# Shaping a nanobody against a Hymenobacter RelE/ParE family toxin

Target, a type II toxin-antitoxin system toxin (possibly one domain of it): MSETARTVNLTETFLDGLAAIQAYQGQAEAAKGRQLSSAIVDFACDVIGAFPHAYPRHHIPQHPDRDYRRAVFRRDYVLIYRVTENEVTFLLIYGARQNPPDTLPE

Starting nanobody: EVQLAESGGGLVEPGGSLRLSCAASGRTFSILDMGWGRQAPGKQRELVATIGLLGNTDYVDSVKGRFTISRDNAKNTVYLQMNSLKPEDTAVYYCNARVVGTRGKRYDSWGQGTQVTVSS

Predicted structure:
Amino acid sequence: MSETARTVNLTETFLDGLAAIQAYQGQAEAAKGRQLSSAIVDFACDVIGAFPHAYPRHHIPQHPDRDYRRAVFRRDYVLIYRVTENEVTFLLIYGARQNPPDTLPE
Amino acid sequence: EVQLAESGGGLVEPGGSLRLSCAASGRTFSILDMGWGRQAPGKQRELVATIGLLGNTDYVDSVKGRFTISRDNAKNTVYLQMNSLKPEDTAVYYCNARVVGTRGKRYDSWGQGTQVTVSS
């Protein structure tokens, strides 16, 4: 079995980050913000959803036994996600120059 | 799996208004877009309004300015406010969700439909 059948989950915290990115990048032209957010969702679903272990482990000291991963979209946006047996769960997205949040939702 | 439950259909006179509601349950964290389609007798179902995860909306020309779609992500519910209804709006209205499944693949989920009849 070369691929595990995992569902993709988009959490509220991830969607909040995506909304902020869309709004910021869409200030002058809303369509650019929407194109960006759509491309990020496609990356999360099509690339990470298909190959969730392709990106480096992201170490969370509070949860050393969980499989968190860190992917970077177009050098600009960091996606933090968790991989379990049955799911890929997107927890957070933020700009690559921003500080990550102190904690991640489960 | 995502389940969709519509309500709010009925009989209304031309020029009247109706508000449709659709509640999603099940794998709601996997829902990307929501929307409304309609199917008139003898015709194929057509999407008439969509709303994305982040609130962006799109409408077919025949309903622009008369229909408004909105979404409450906390309740996993989508609404369609239908104003200035015309006899040609008569159809079964179906709630739609575009859902991401396994390996990132998208599919549409549809509700059972609610009848809207615009007649004098």

The target site spans a loop (A5, R6), a strand (T7 to L10) and helical surfaces that include L15, L18, A19, Q22, R34, V41, D42, C45 and D46. Numbering is sequential along each chain, without an antibody scheme.

All structures and binding changes here come from computation, not experiment. Each step mutates the nanobody and is compared with the current lead, initially the starting sequence.

## Step 1

Problem: CDR1's F29 lies against target N9 and shares a backbone hydrogen bond with L10. CDR2's L53 touches L15, while CDR3's R106 touches C45 and forms salt bridges with D42 and D46. What does F29I + L53Y + R106M do?

Solution: Computed binding goes down sharply, and no reliable pose emerges. Methionine cannot pair with the aspartates, a plausible cost, though the other mutations may contribute.

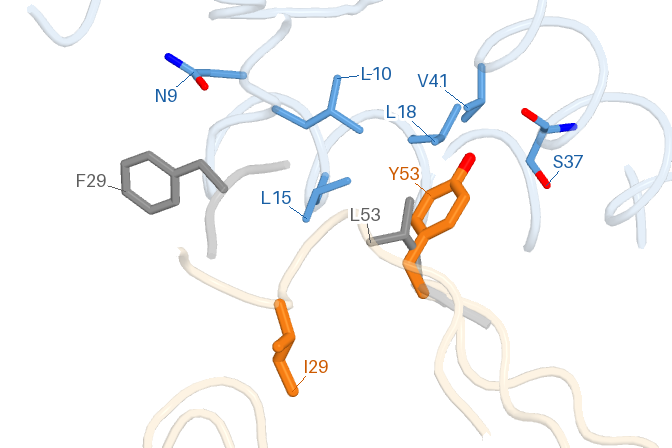
L53Y and F29I overlaid on the earlier pose near target N9, L10 and L15, with old side chains gray, new ones orange and target residues blue. In every panel, a dashed line is a polar contact in that particular model; the discussion ignores those that don't recur across predictions.

## Step 2

Problem: CDR2's L54 rests on target L18, A19 and Q22. In CDR3, G101 grazes R6 to V8, and G104 grazes V8, C45, D46 and G49. How does L54K + G101T + G104T fare?

Solution: Computed binding goes far down, leaving the placement uncertain. Lysine may suit the largely nonpolar patch poorly, and the branched threonines could restrict CDR3.

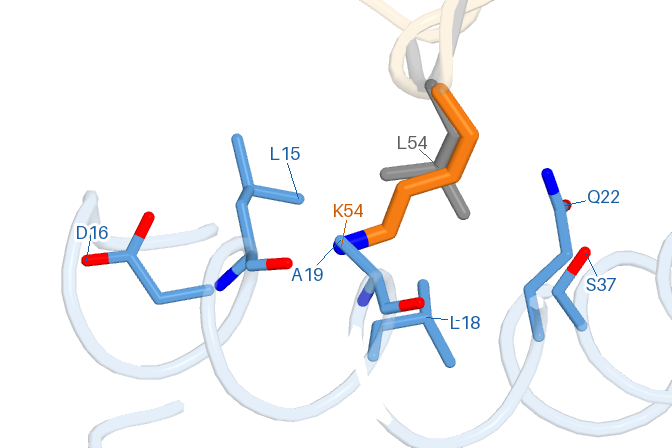
L54K overlaid on the earlier pose beside target L18, A19 and Q22.

## Step 3

Problem: L53 covers target L15, and G104 lightly brushes V8 and C45. What follows from L53G + G104Y?

Solution: Computed binding goes down, with no dependable pose. Removing a hydrophobic contact or crowding CDR3 with a ring could each explain it.

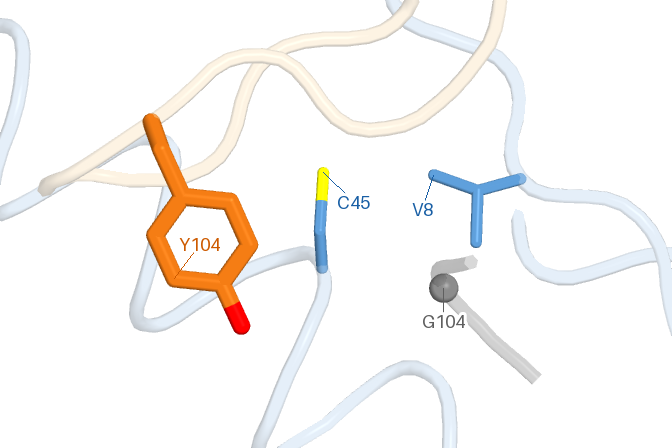
G104Y overlaid on the earlier pose near target V8 and C45.

## Step 4

Problem: T102 meets target A5 and R6, while G101 and G104 make only glancing contact. What about G101K + T102A + G104D?

Solution: Computed binding goes down, and the model finds no convincing arrangement. Like charges may clash, with K101 near target R6 and D104 near D46.

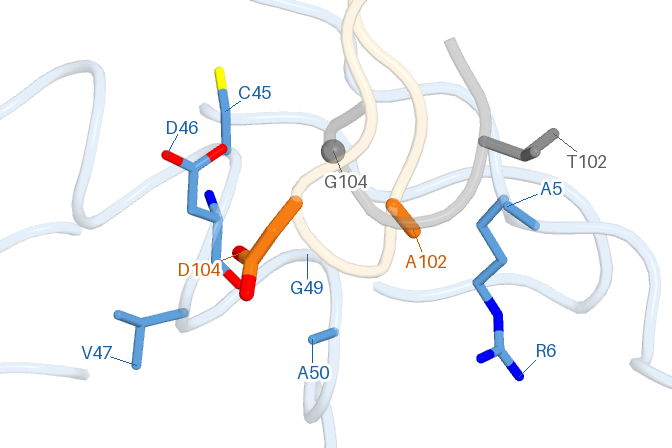
T102A and G104D with target A5, R6, C45 and D46.

## Step 5

Problem: CDR2's G52 has no lasting target contact, and T102 lies against A5 and R6. What does G52D + T102P bring?

Solution: Computed binding goes up, and this becomes the current lead. D52 forms a salt bridge with target R34, P102 keeps the A5 contact, and binder N56 gains a hydrogen bond to Q22. Charge pairing, a stiffer CDR3 or both may be responsible.

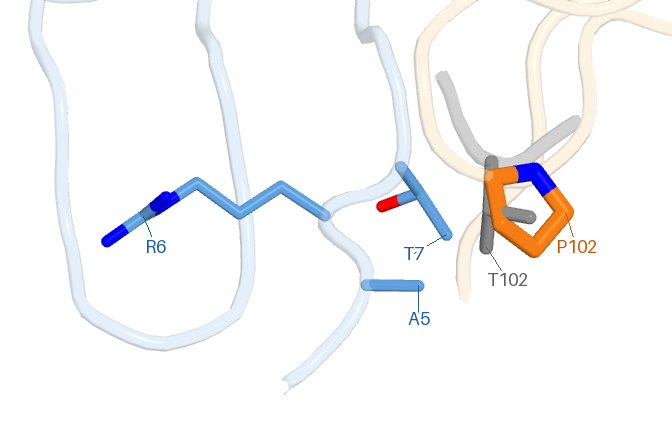
T102P beside target A5, R6 and T7.

## Step 6

Problem: In CDR1, T28 skims target T7 and S30 hydrogen-bonds to the V8 backbone. CDR3's R103 has a salt bridge with E3 and backbone hydrogen bonds with R6 and A50. How does T28G + S30T + R103G compare?

Solution: Computed binding goes up, so these mutations join the current lead. G28 still skims T7, T30 keeps the V8 bond, and G103 retains only the R6 bond. The contacts do not explain the gain, though glycine may let the loops settle more comfortably.

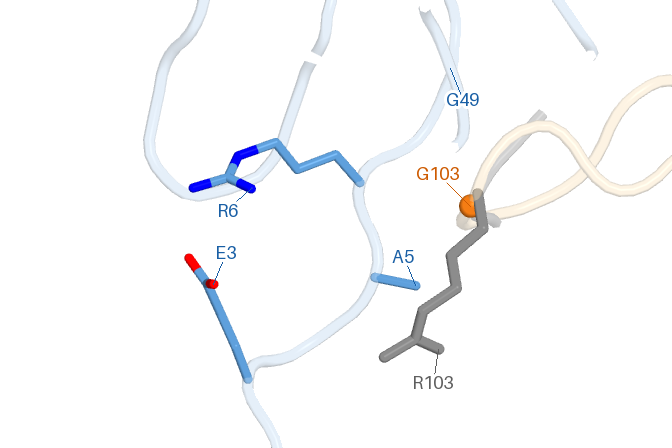
R103G with target E3, A5 and R6.

## Step 7

Problem: L54 sits on target L18, A19 and Q22, and G103 bonds backbone to backbone with R6. What is the effect of L54F + G103Q?

Solution: Computed binding goes down steeply. F54 also reaches S37 and Q103 keeps the R6 bond, but binder N56 loses its Q22 bond and binder D58 loses a salt bridge with R34. The larger ring may displace those CDR2 neighbours.

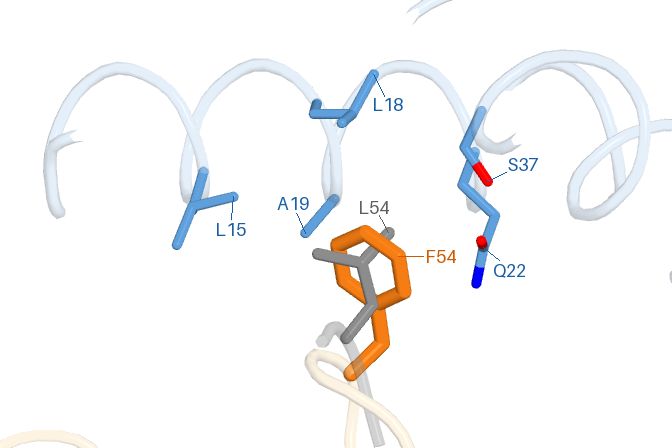
L54F among target L18, A19, Q22 and S37.

## Step 8

Problem: L54 covers target L18, A19 and Q22, G103 bonds to R6, and G104 grazes the surface around C45. What happens with L54D + G103S + G104A?

Solution: Computed binding goes down heavily, without a trustworthy pose. Burying aspartate against nonpolar residues is a likely penalty, although it is not tested alone.

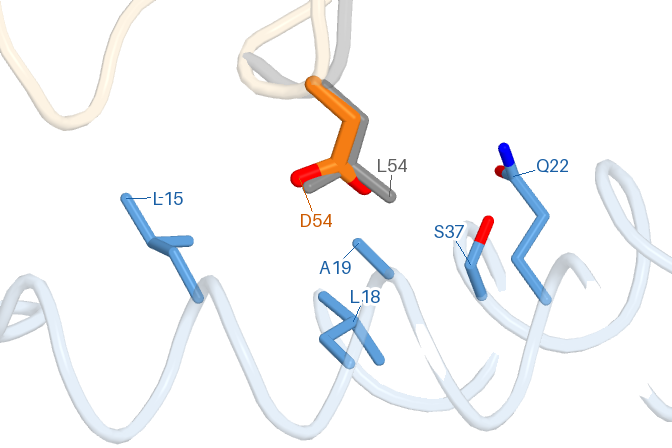
L54D overlaid on the earlier pose near target L18, A19 and Q22.

## Step 9

Problem: CDR1's L32 touches target V41, L53 touches L15, and P102 touches A5. Where does L32I + L53V + P102D leave binding?

Solution: Computed binding goes down, even though all these contacts persist and D102 adds a hydrogen bond to T7. Losing proline's rigidity, or a poorer fit of the beta-branched side chains, may outweigh that bond.

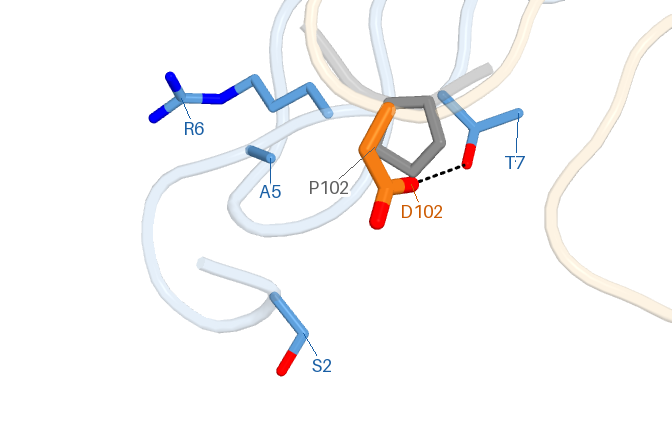
P102D beside target A5, R6 and T7.

## Step 10

Problem: CDR2's D58 pairs with target R34. R106 pairs with D42 and D46 and lies along C45. What does D58M + R106V do?

Solution: Computed binding goes down by a wide margin. M58 now touches A30, and V106 touches S38 and V41. These contacts apparently cannot replace the salt bridges, though the two losses cannot be weighed separately.

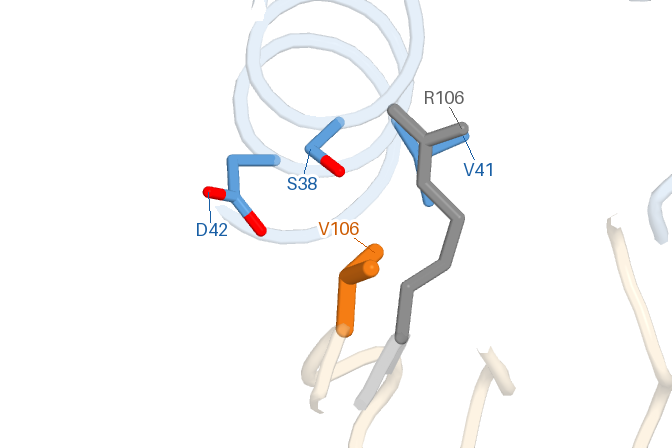
R106V near target S38, V41 and D42, with the old binder overlaid on the new pose.

## Step 11

Problem: G28 skims target T7, L53 contacts L15, and L54 spans L18, A19 and Q22. How does G28R + L53Y + L54I perform?

Solution: Computed binding goes far down. R28 rests on T7, and Y53 adds L18 and a hydrogen bond to S37. However, I54 loses L18, while binder N56 and D58 lose their contacts with R34. The reshaped CDR2 probably sits less well along the helices.

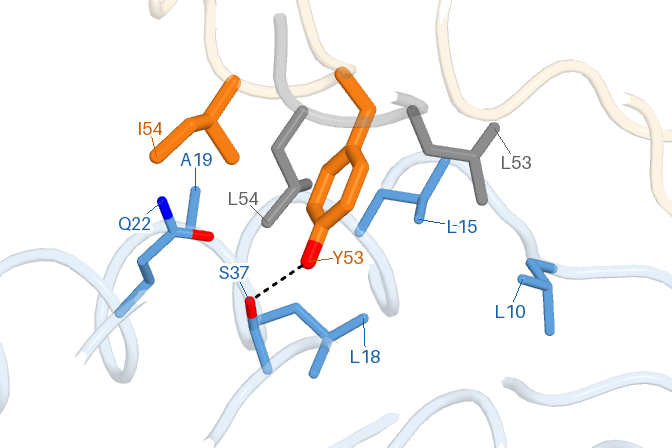
L54I and L53Y with target L15, L18, A19, Q22 and S37.

## Step 12

Problem: L54 lies on target L18, A19 and Q22, G103 bonds to R6, and R106 pairs with D42 and D46. What comes of L54I + G103L + R106H?

Solution: Computed binding goes down sharply, and the pose moves. I54 keeps only A19, L103 loses the R6 bond, and H106 hydrogen-bonds to D42 and touches S38 and V41. Shorter and mostly uncharged, histidine probably substitutes poorly for arginine, but several anchors fail together.

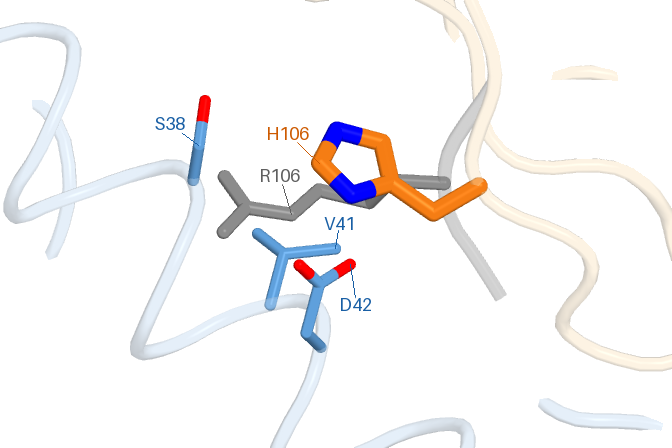
R106H near target S38, V41 and D42, with the old binder overlaid on the new pose.

## Step 13

Problem: T30 hydrogen-bonds to the target's V8 backbone, L32 touches V41, and G103 bonds to R6. What does T30K + L32I + G103N change?

Solution: Computed binding goes down greatly. K30 bonds to the L10 backbone instead, I32 keeps V41, and N103 adds contacts with A5, R6 and A50. Meanwhile, binder D58 loses R34 and P102 loses A5, suggesting that the new contacts come at the expense of the overall fit.

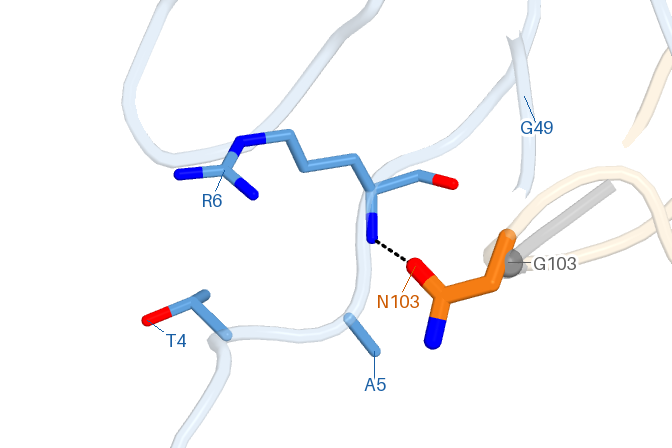
G103N beside target T4, A5, R6 and G49.

## Step 14

Problem: G101 brushes target R6, and P102 rests on A5. What is the result of G101A + P102I?

Solution: Computed binding goes down steeply. A101 still brushes R6, and I102 touches both A5 and R6, so the contacts offer no explanation. The glycine-proline pair may favor a backbone shape that the replacements adopt less easily.

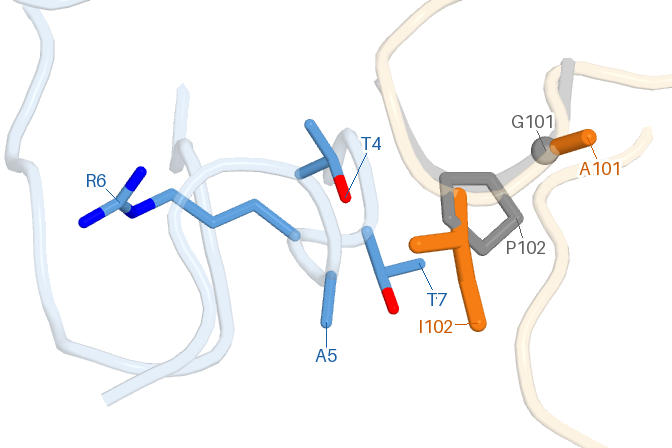
P102I and G101A along target T4 to T7.

## Step 15

Problem: G28 grazes target T7, L54 meets L18, A19 and Q22, and G103 bonds to R6. How does G28R + L54Y + G103Y fare?

Solution: Computed binding goes far down as the nanobody repositions. R28 and Y54 keep the old contacts, but Y103 lies against R6 and T7 without the backbone bond. Binder D52 gains a bond to Q22, while T30, N56 and D58 lose their links to V8, Q22 and R34, respectively. The rings may be too bulky for the earlier pose.

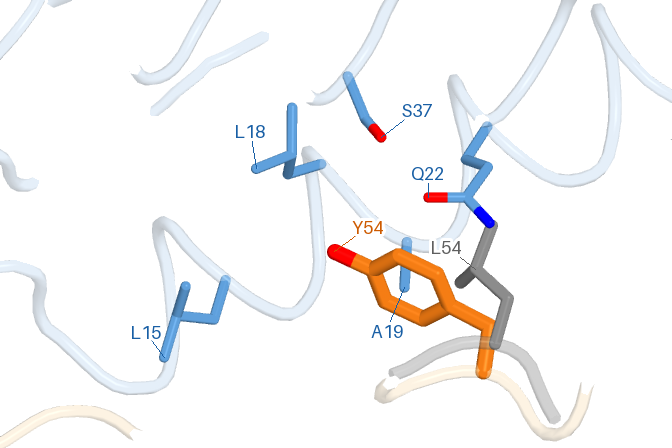
L54Y near target L18, A19 and Q22, with the old binder overlaid on the new pose.

## Step 16

Problem: CDR2's T57 just reaches target R34, and G104 grazes R6, V8, C45, D46 and G49. What about T57A + G104A?

Solution: Computed binding stays about level, and the current lead is retained. A57 remains marginal, while A104 settles against G49 and A50. There seems to be room for a methyl group at 104.

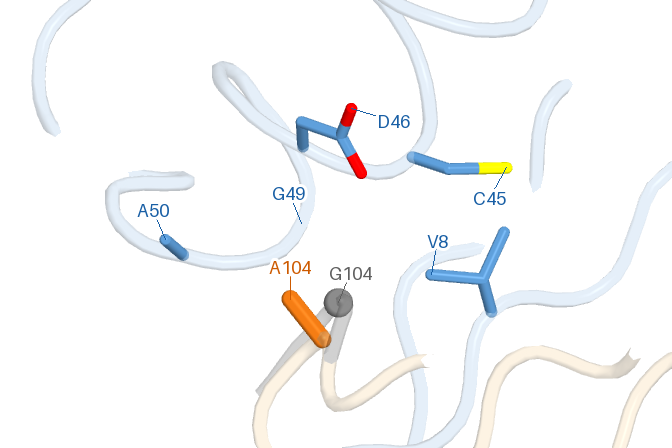
G104A among target V8, C45, D46, G49 and A50.

## Step 17

Problem: L54 contacts target L18, A19 and Q22, and G103 bonds to the R6 backbone. What follows from L54M + G103S?

Solution: Computed binding goes down sharply. Both positions keep their contacts, but binder D58 loses its salt bridge with R34. Leucine's exact shape or glycine's backbone freedom may matter, and this pair cannot show which.

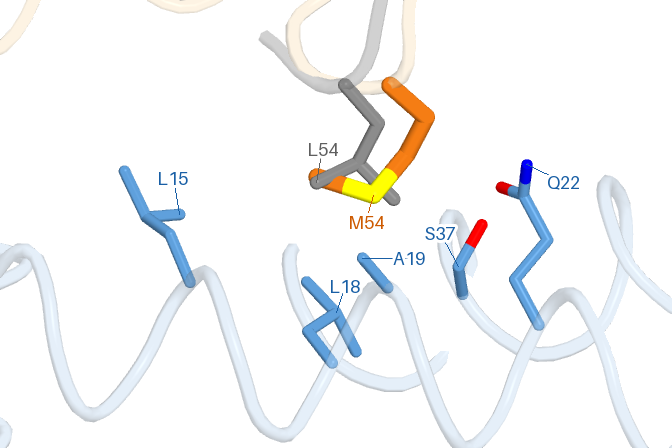
L54M beside target L18, A19 and Q22.

## Step 18

Problem: N56 hydrogen-bonds to target Q22 and lies against R34, while G104 skims the surface around G49. What does N56D + G104A do?

Solution: Computed binding goes down. D56 keeps both contacts and A104 touches G49, but binder D58 loses R34, L32 loses V41 and P102 loses A5. Since G104A is tolerated in step 16, N56D is the likelier cause, perhaps because it crowds negative charge near binder D52 and D58.

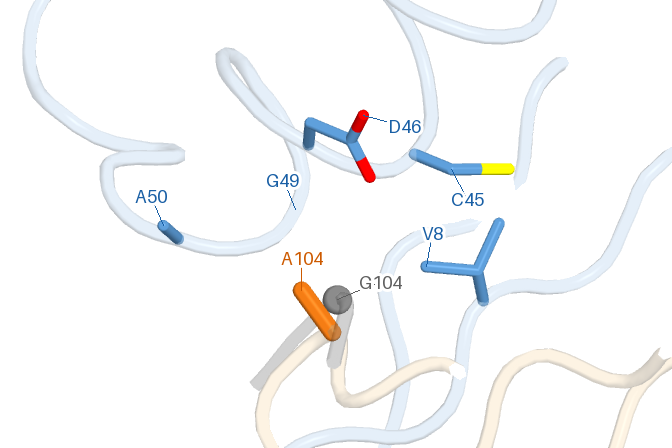
G104A with target V8, C45, D46, G49 and A50.

## The resulting design

The best design is the one from step 6, carrying T28G + S30T + G52D + T102P + R103G. Its computed binding is far above that of the start, and its predicted interface is moderately confident.

Final sequence: EVQLAESGGGLVEPGGSLRLSCAASGRGFTILDMGWGRQAPGKQRELVATIDLLGNTDYVDSVKGRFTISRDNAKNTVYLQMNSLKPEDTAVYYCNARVVGPGGKRYDSWGQGTQVTVSS

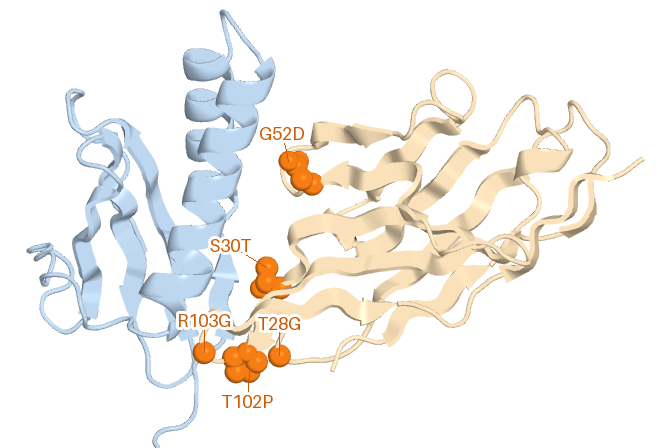
The whole final complex, with the target pale blue, the binder pale orange and side chains that differ from the start as orange spheres.

## What this target wants

Because the mutations come in groups, preferences at single positions remain inferences.

Along the target's loop and strand, the predictions favor a small hydroxyl side chain at binder 30 for the V8 backbone, V100 against V8 and C45, and G101, P102 and G103 beside A5 and R6. Position 104 appears to accept glycine or alanine.

On the helices, they favor leucines at binder 32, 53 and 54, covering target V41, L15 and the L18/A19/Q22 patch. Around these, neutral N56 bonds to Q22, acidic D58 pairs with R34, and the long, positive R106 reaches D42 and D46. D52 is retained, although its salt bridge from step 5 is not among the final contacts.

The predictions disfavor variants that replace L54, add a side chain back at 103, put larger residues at 101 or 104, remove P102 or give up the salt bridges at 58 and 106. Extra contacts rarely seem to compensate for disturbing this arrangement.